Designing a minibinder against an archaeal ArsR family regulator

The surface this binder covers combines an aromatic patch, an adjoining loop with polar groups, and one face of a helix near the target's C-terminus. The target is an ArsR family transcriptional regulator from a Candidatus Woesearchaeota archaeon, and the binder has 87 residues. All structures and binding effects described here are computed, not measured.

Target sequence: MMEKEVVSKAKGGLANMMGKSVFLKTFGDSPINRVLDFLTVFDSFDYSIADIAENSNVGYSTLKILIKDLVKREIVVQTRISGKNKMYKLNRDNPLVESFVQFYWNITNKEGRKLVKPMTA

Starting binder: MSKEEIIKKVQERLKEDGVDPDEVEKEDIELVYDAVAEALEEKGLKIDEDHKGKEIAPAFKKAVKKAYEKGPEFAQILNVIVKVLLQ

Structure prediction before any mutation:
């Protein structure tokens, strides 16, 4: 328990910034939402399960189950194999995913400006 | 592409994505552009060169941190800059 928490904090970087996401604040800081949050921001690249787990702060075993389900639902696509690792990204060819991404950024822009610059003076 | 061309394409893409032009200032785009350019230069890459087929993903992790420091809406600007660079 404590060792896992220390490792998570020591990672720093993107995982520590998840608390600033409008999507996570609005819909909950759950494992699936952390994964969607990360994959949406970085939808131009593909990632191994280990990379996604690290950057979304989701346990590897939990992530394997989530990614398998997301691939079956055509929300995520396996793009290639890099070495021994299967690589994954958002399935931007799926119109439902496109609608989600538009929603993600819509709420981020509307609520994000309130959180950062409510006082313009 | 020059800095001005990249910024213009980013503005066009944001508008196509439904972002109100009044909600994103050119200066906001320039801030994120500069963060990306700095991160790329640390890897020996120039932001205005052809990045298609290059491994530039690690450079953007640092730029994402800078974007979130300004606010979560700046992460969208970063996301769009990446798409413009990889087109």

At the start, binder helix 3 lies against target Leu14, Met17, Phe42 and Phe45. Helix 4 reaches from target Phe45 and Asp43 to Trp105, Asn109 and Arg113. Below, residues belong to the binder unless identified as the target's.

Trial 1 combines His51 to Asn, Tyr68 to Glu, Ala75 to Leu and Gln76 to His. Loop residue His51 has no lasting contact, Tyr68 meets target Met17, and Ala75 and Gln76 lie on target Trp105. The variant is predicted to bind far more strongly than the start and becomes the running best. The pose shifts, Asn51 stays free, Glu68 grazes target Gly19, and Glu23 gains a salt bridge to target Arg113. Leu75 and His76 may cover the tryptophan better, though this trial cannot apportion credit.

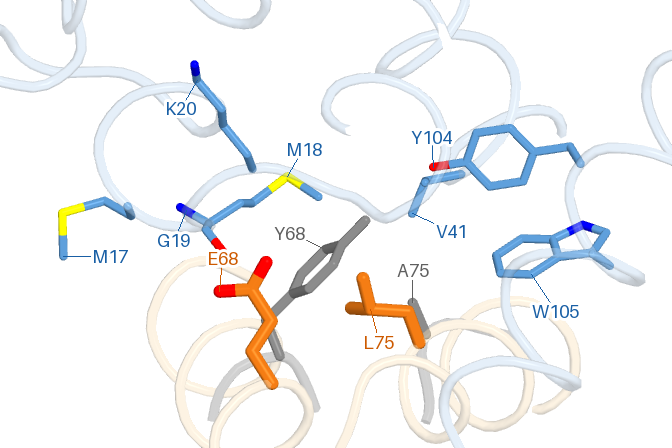
Tyr68 to Glu and Ala75 to Leu near target Met17, Gly19 and Trp105, with old side chains gray, new ones orange and target residues blue. Only one of the repeated predictions is pictured each time, with dashes for its possible hydrogen bonds; some don't hold up in repeat predictions, and the text doesn't count them.

Trial 2 changes Asn79 to Arg in helix 4. The asparagine rests on target Trp105 and hydrogen-bonds to target Asp43 and the backbone of Thr40 and Val41. The short version: far worse predicted binding. No reliable pose emerges, perhaps because arginine is too long for this polar site.

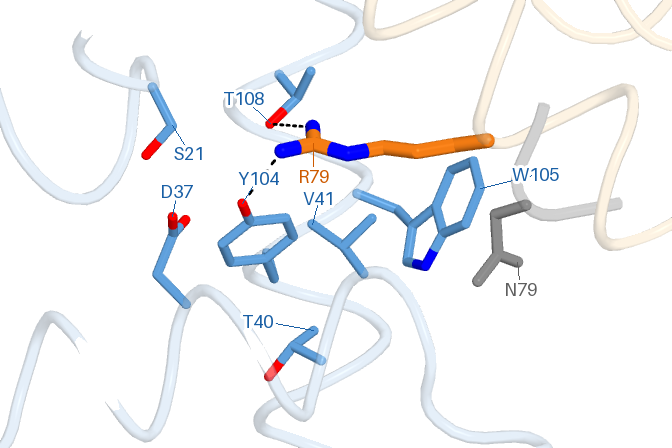
Asn79 to Arg near target Thr40, Val41 and Trp105.

Trial 3 examines Ala57 to Val, Val64 to Phe, Glu68 to Lys and Glu73 to Asn. The first three touch target Phe38, Phe42 and, faintly, Gly19, while Glu73 meets target Asn109 and Gly112. Predicted binding is diminished. In a shifted pose, Val57 moves to target Phe45, Phe64 adds target Val41, Lys68 bonds to the target backbone, and Asn73 loosens. Added bulk on helix 3 may displace the binder.

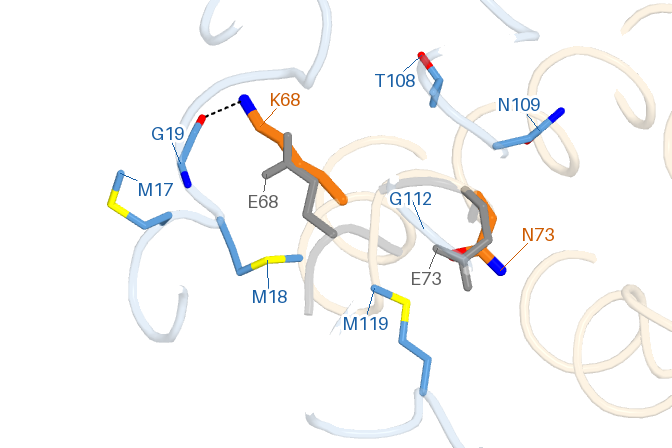
Glu73 to Asn and Glu68 to Lys near target Gly19, Asn109 and Gly112.

Trial 4 makes Val19 to Ile, Glu23 to Leu, Glu73 to Asp and Leu78 to Tyr. Val19 and Leu78 skim target Asn109 and Phe42, Glu23 pairs with target Arg113, and Glu73 lies on the target helix. This variant is modelled as much the weaker binder. Ile19 and Tyr78 pack more closely, but the pose shifts and Leu23 cannot keep the salt bridge, a plausible part of the cost.

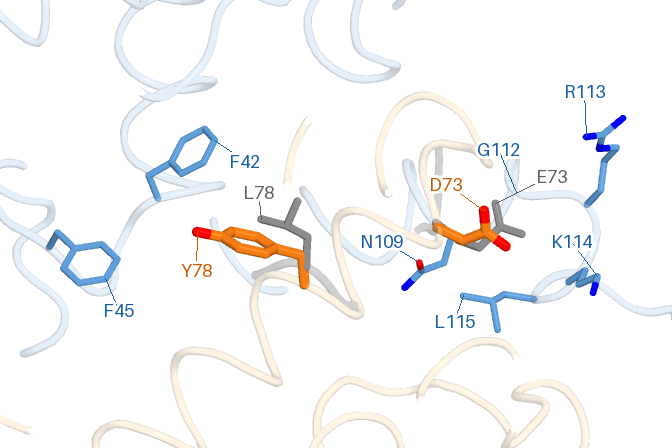
Glu73 to Asp and Leu78 to Tyr near target Phe42, Gly112 and Leu115.

Trial 5 changes Asn79 to Tyr, replacing the amide that bonds to target Asp43 and the nearby backbone. In short, binding is expected to be far worse. Tyr79 lies against target Met18, Val41 and Trp105 in a different pose, without those hydrogen bonds. The ring probably cannot fit where the amide sits.

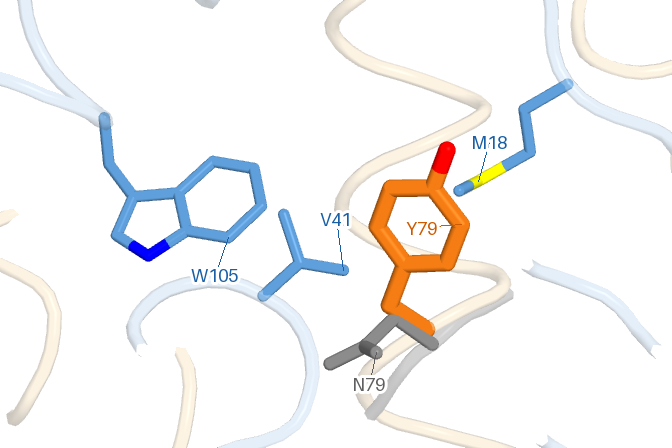
Asn79 to Tyr near target Met18, Val41 and Trp105, with the old binder laid onto the new pose.

Trial 6 examines Leu86 to Phe, where the end of helix 4 meets target Phe45. Computed binding is reduced. Phe86 keeps that partner, but the binder shifts, pulling Ile56 off it and Glu73 off target Asn109. A new salt bridge from Glu55 to target Arg80 apparently does not repay the disturbed packing.

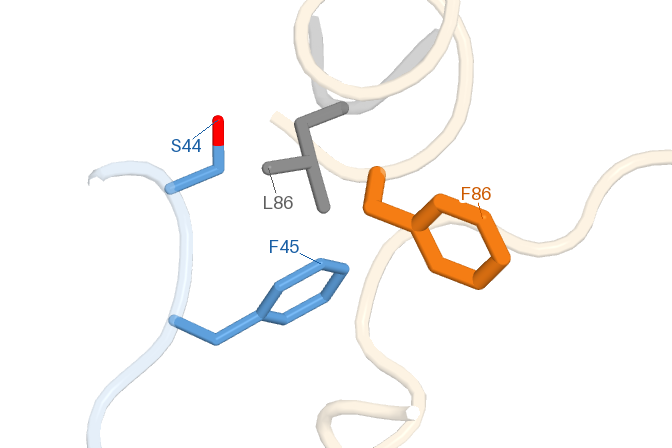
Leu86 to Phe near target Ser44 and Phe45.

Trial 7 changes Pro72 to Asp, early in helix 4, where proline nestles against target Val22, Glu111 and Gly112. The variant is the weaker binder in prediction. The pose shifts and Asp72 only brushes target Lys20, Val22 and Thr108. A carboxylate likely suits this spot less than a compact nonpolar ring.

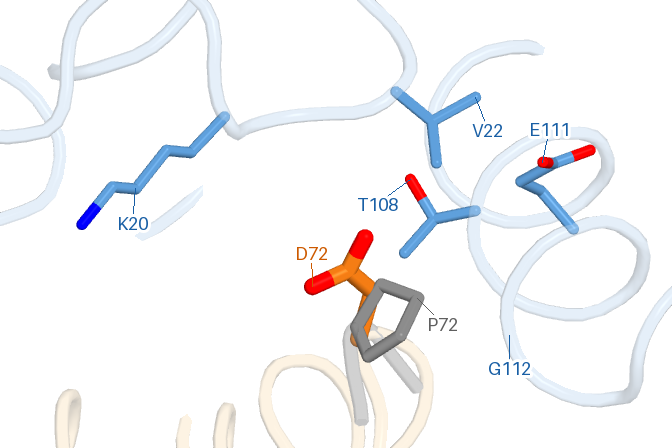
Pro72 to Asp near target Val22, Glu111 and Gly112.

Trial 8 changes Ala57 to Leu on helix 3, where the methyl group touches target Phe38. The short version: better predicted binding, and a new running best. Leu57 reaches target Leu14, Phe38, Phe42 and Tyr47, probably filling hydrophobic space that alanine leaves empty. Lys61 and Glu68 also gain hydrogen bonds to the target backbone.

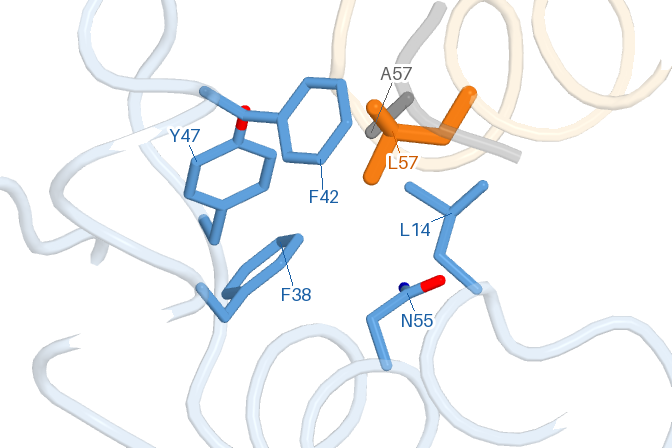
Ala57 to Leu near target Leu14, Phe38, Phe42 and Tyr47.

Trial 9 examines His76 to Ser. The histidine, on helix 4, lies on target Trp105 and hydrogen-bonds to target Asn109. Predicted binding is greatly diminished. Serine keeps both contacts, while Leu57 slips from target Leu14 and Phe38 to Phe45. The small side chain may cover the tryptophan less well than a ring.

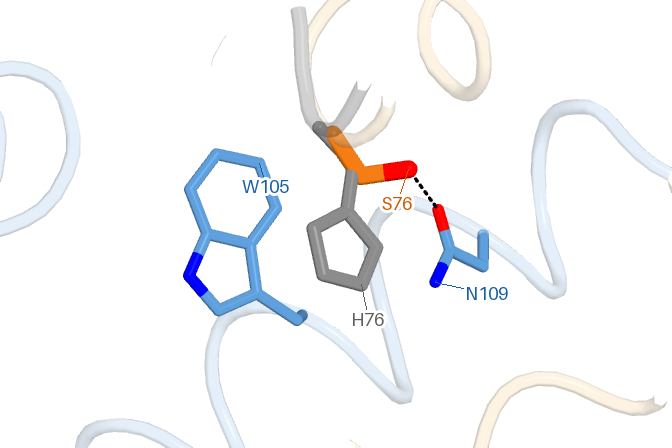
His76 to Ser near target Trp105 and Asn109.

Trial 10 changes His76 to Gln, restoring the starting residue against target Trp105 and Asn109. This variant is computed to be a far weaker binder. Both contacts again survive and Leu57 slips in the same way, so the contacts at position 76 do not explain the loss. Histidine's flat ring may matter, and the reversal suggests that it contributes to the gain in trial 1.

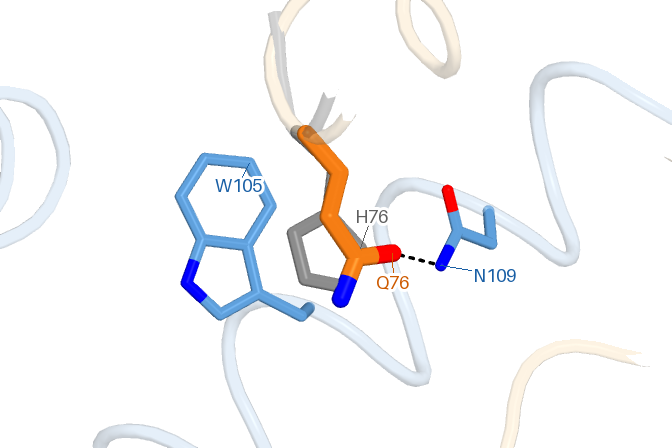
His76 to Gln near target Trp105 and Asn109.

Trial 11 changes Val64 to Ala on helix 3, where valine touches target Met18 and Phe42. In short, better binding is expected, and the replacement is carried forward. Ala64 keeps only the phenylalanine. Leu57 trades target Leu14 for Phe45 while holding Phe38, and Lys61 reaches target Phe42 and Asn55. The smaller residue may let the helix settle. Lys61 moves likewise in trials 9 and 10, so its contacts alone are no explanation.

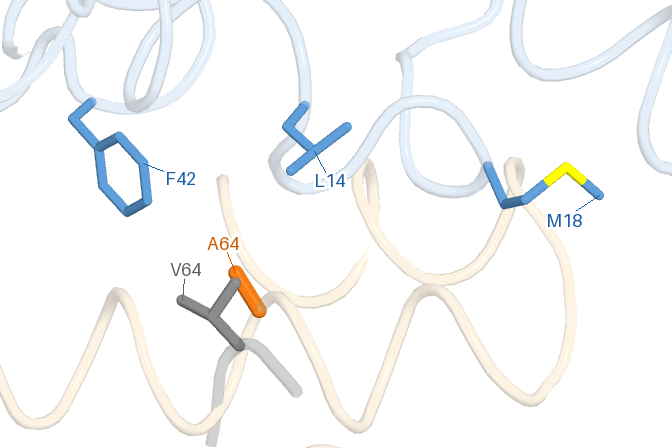
Val64 to Ala near target Leu14, Met18 and Phe42.

Trial 12 examines Ile56 to Lys, Glu68 to Tyr, His76 to Gln and Val82 to Ile. Ile56 lies on target Phe45 and His76 on target Trp105, while the others make glancing contacts. Predicted binding is essentially unaffected, and the running best stands. Lys56 leaves the interface, but Tyr68 gains target Met18, Ile82 target Phe42, and Lys54 target Phe45 and Tyr47. These gains may offset the expected cost of Gln76.

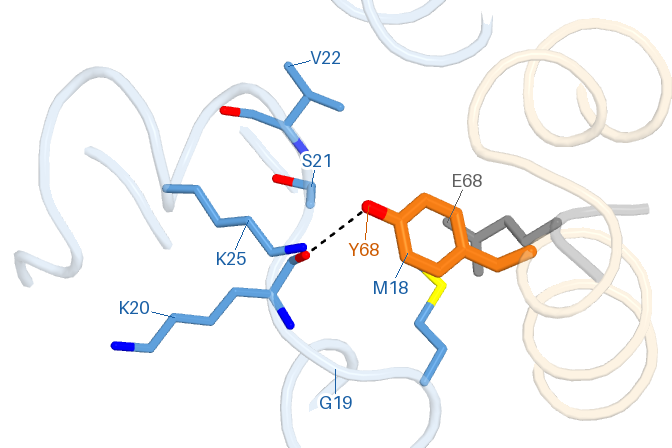
Glu68 to Tyr near target Met18, Gly19 and Lys20.

Trial 13 makes Ile56 to Thr, Glu73 to Leu, Asn79 to Ser and Lys83 to Arg. Ile56 meets target Phe45, Glu73 the target helix, and both Asn79 and Lys83 target Asp43. The variant is modelled as a much weaker binder. Thr56 and Leu73 loosen, while Arg83 preserves the salt bridge. Ser79 still bonds to the backbone of target Val41 but seems too short to reach the aspartate as well.

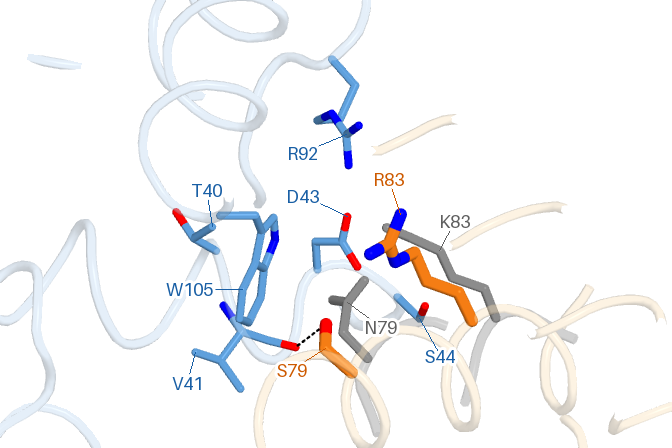
Asn79 to Ser and Lys83 to Arg near target Val41, Asp43 and Arg92.

Trial 14 combines Val19 to Ala, Glu23 to Gln, Glu68 to Arg and Glu73 to Ser. Val19 and Glu68 are peripheral, whereas Glu23 pairs with target Arg113 and Glu73 meets target Asn109 and Gly112. The short version: far worse predicted binding. Gln23 bonds to the backbone of target Asn109, and Ser73 hardly reaches the surface. Losing the glutamates may be responsible, even though Asp20 takes over the salt bridge.

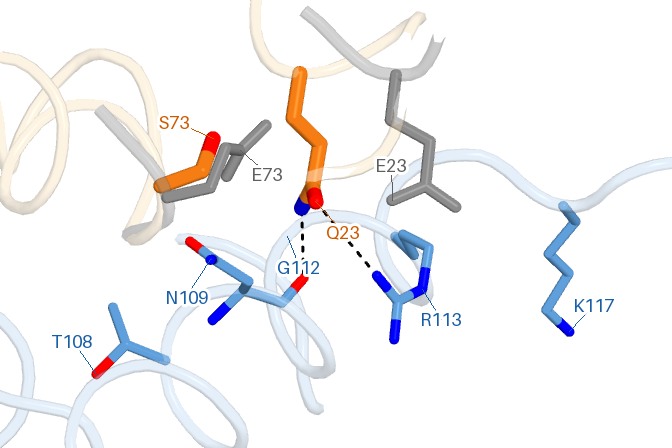
Glu73 to Ser and Glu23 to Gln near target Asn109 and Arg113.

Trial 15 examines Val24 to Tyr, Leu57 to Gln, Lys61 to Tyr and His76 to Phe. Val24 is off the interface, Leu57 fills the aromatic patch, and Lys61 and His76 hydrogen-bond to target Asn55 and Asn109. Computed binding falls sharply. Tyr61 and Phe76 pack without those bonds, though Tyr24 gains one to target Asn109. Gln57 retains only target Phe45, suggesting that a polar amide suits the patch poorly.

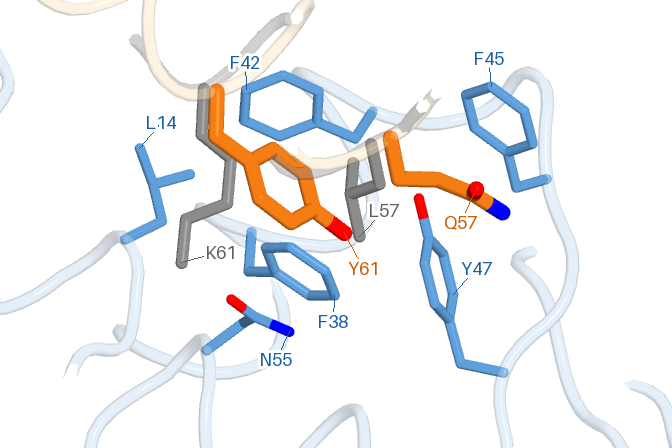
Lys61 to Tyr and Leu57 to Gln near target Phe38, Phe42, Phe45 and Asn55.

Trial 16 makes Val24 to Trp, Glu25 to Asp, Glu73 to Pro and Leu86 to Asn. The first two are loop residues without stable partners, Glu73 touches target Asn109 and Gly112, and Leu86 target Phe45. The variant is predicted to be the weaker binder. Positions 24 and 25 stay free, Pro73 keeps only the glycine, and Asn86 stays on the phenylalanine as Leu57 leaves it. Poorer nonpolar cover there may contribute.

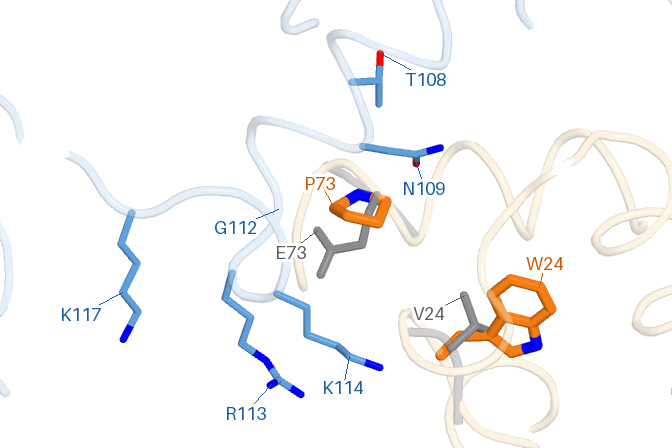
Glu73 to Pro and Val24 to Trp near target Asn109, Gly112 and Arg113.

Trial 17 changes Asn79 to Val, where the amide bonds to target Asp43 and the Val41 backbone. In short, far worse binding is expected. Val79 rests on target Val41 and Trp105 without hydrogen bonds. Since valine is close to asparagine in size, the lost polar contacts are the likely cause.

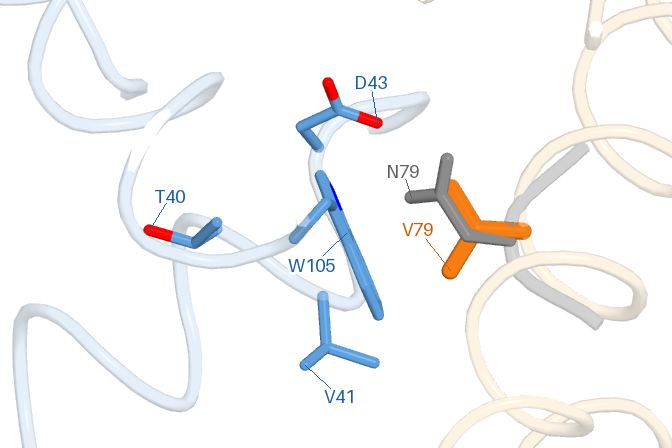
Asn79 to Val near target Val41, Asp43 and Trp105.

Trial 18 examines Leu57 to Ala, Glu68 to Tyr, Leu75 to Pro and His76 to Gln. Leu57 occupies the aromatic patch, Glu68 skims target Gly19 and Ser21, and Leu75 and His76 cover target Trp105. Predicted binding is greatly diminished. Tyr68 gains target Leu14, Met17 and Met18, but Ala57 keeps only target Phe45 and Gln76 makes no bond to target Asn109. Pro75 makes scant contact and may distort helix 4.

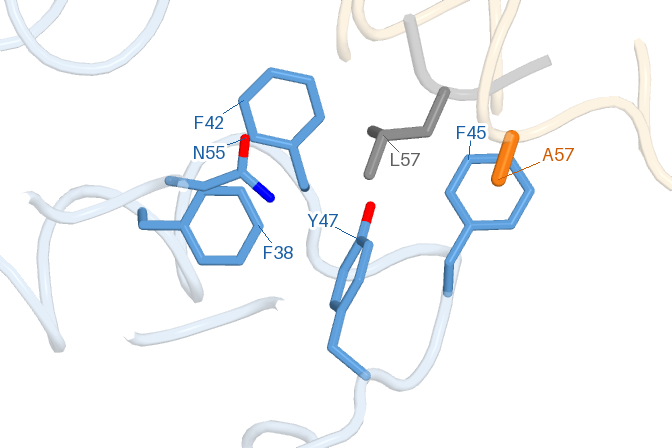
Leu57 to Ala near target Phe38, Phe42, Phe45 and Tyr47.

The best design overall comes from trial 11 and carries His51 to Asn, Ala57 to Leu, Val64 to Ala, Tyr68 to Glu, Ala75 to Leu and Gln76 to His. It is predicted to bind far better than the start, with a confidently modelled interface.

Final binder: MSKEEIIKKVQERLKEDGVDPDEVEKEDIELVYDAVAEALEEKGLKIDEDNKGKEILPAFKKAAKKAEEKGPEFLHILNVIVKVLLQ

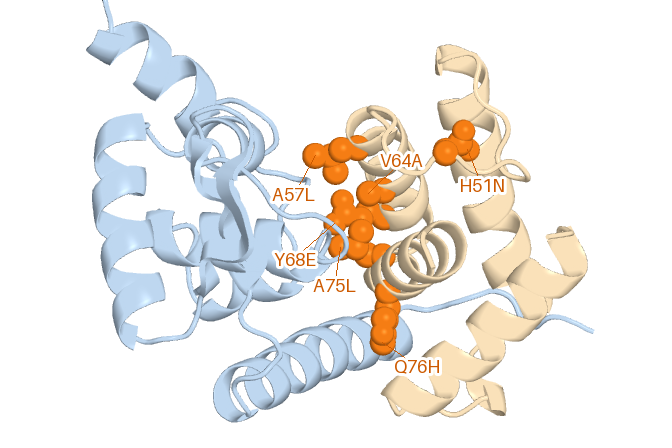
The whole final complex, with the target pale blue, the binder pale orange and side chains that differ from the start as orange spheres.

The predictions favor nonpolar cover over target Phe38, Phe42, Phe45 and Tyr47, with size matched to position: leucine at binder position 57, alanine at 64, and leucine over phenylalanine at 86, supported by Ile56 and Phe60. On helix 4 they favor Pro72 against target Val22, His76 at target Trp105 and Asn109, and especially Asn79, whose short amide links target Asp43 to the neighboring backbone. Larger, smaller and nonpolar replacements at 79 all fare far worse, though serine is tested only alongside other changes.

The favored design also sets Leu75 on target Val41 and Trp105, bonds Lys61 to target Asn55, lays Glu73 on the target helix, and pairs Glu23 and Lys83 with target Arg113 and Asp43, although none of these is tested alone. The predictions argue against giving up the glutamates at 23 and 73, putting polar residues on the aromatic patch, and adding bulk that shifts the pose or sacrifices hydrogen bonds.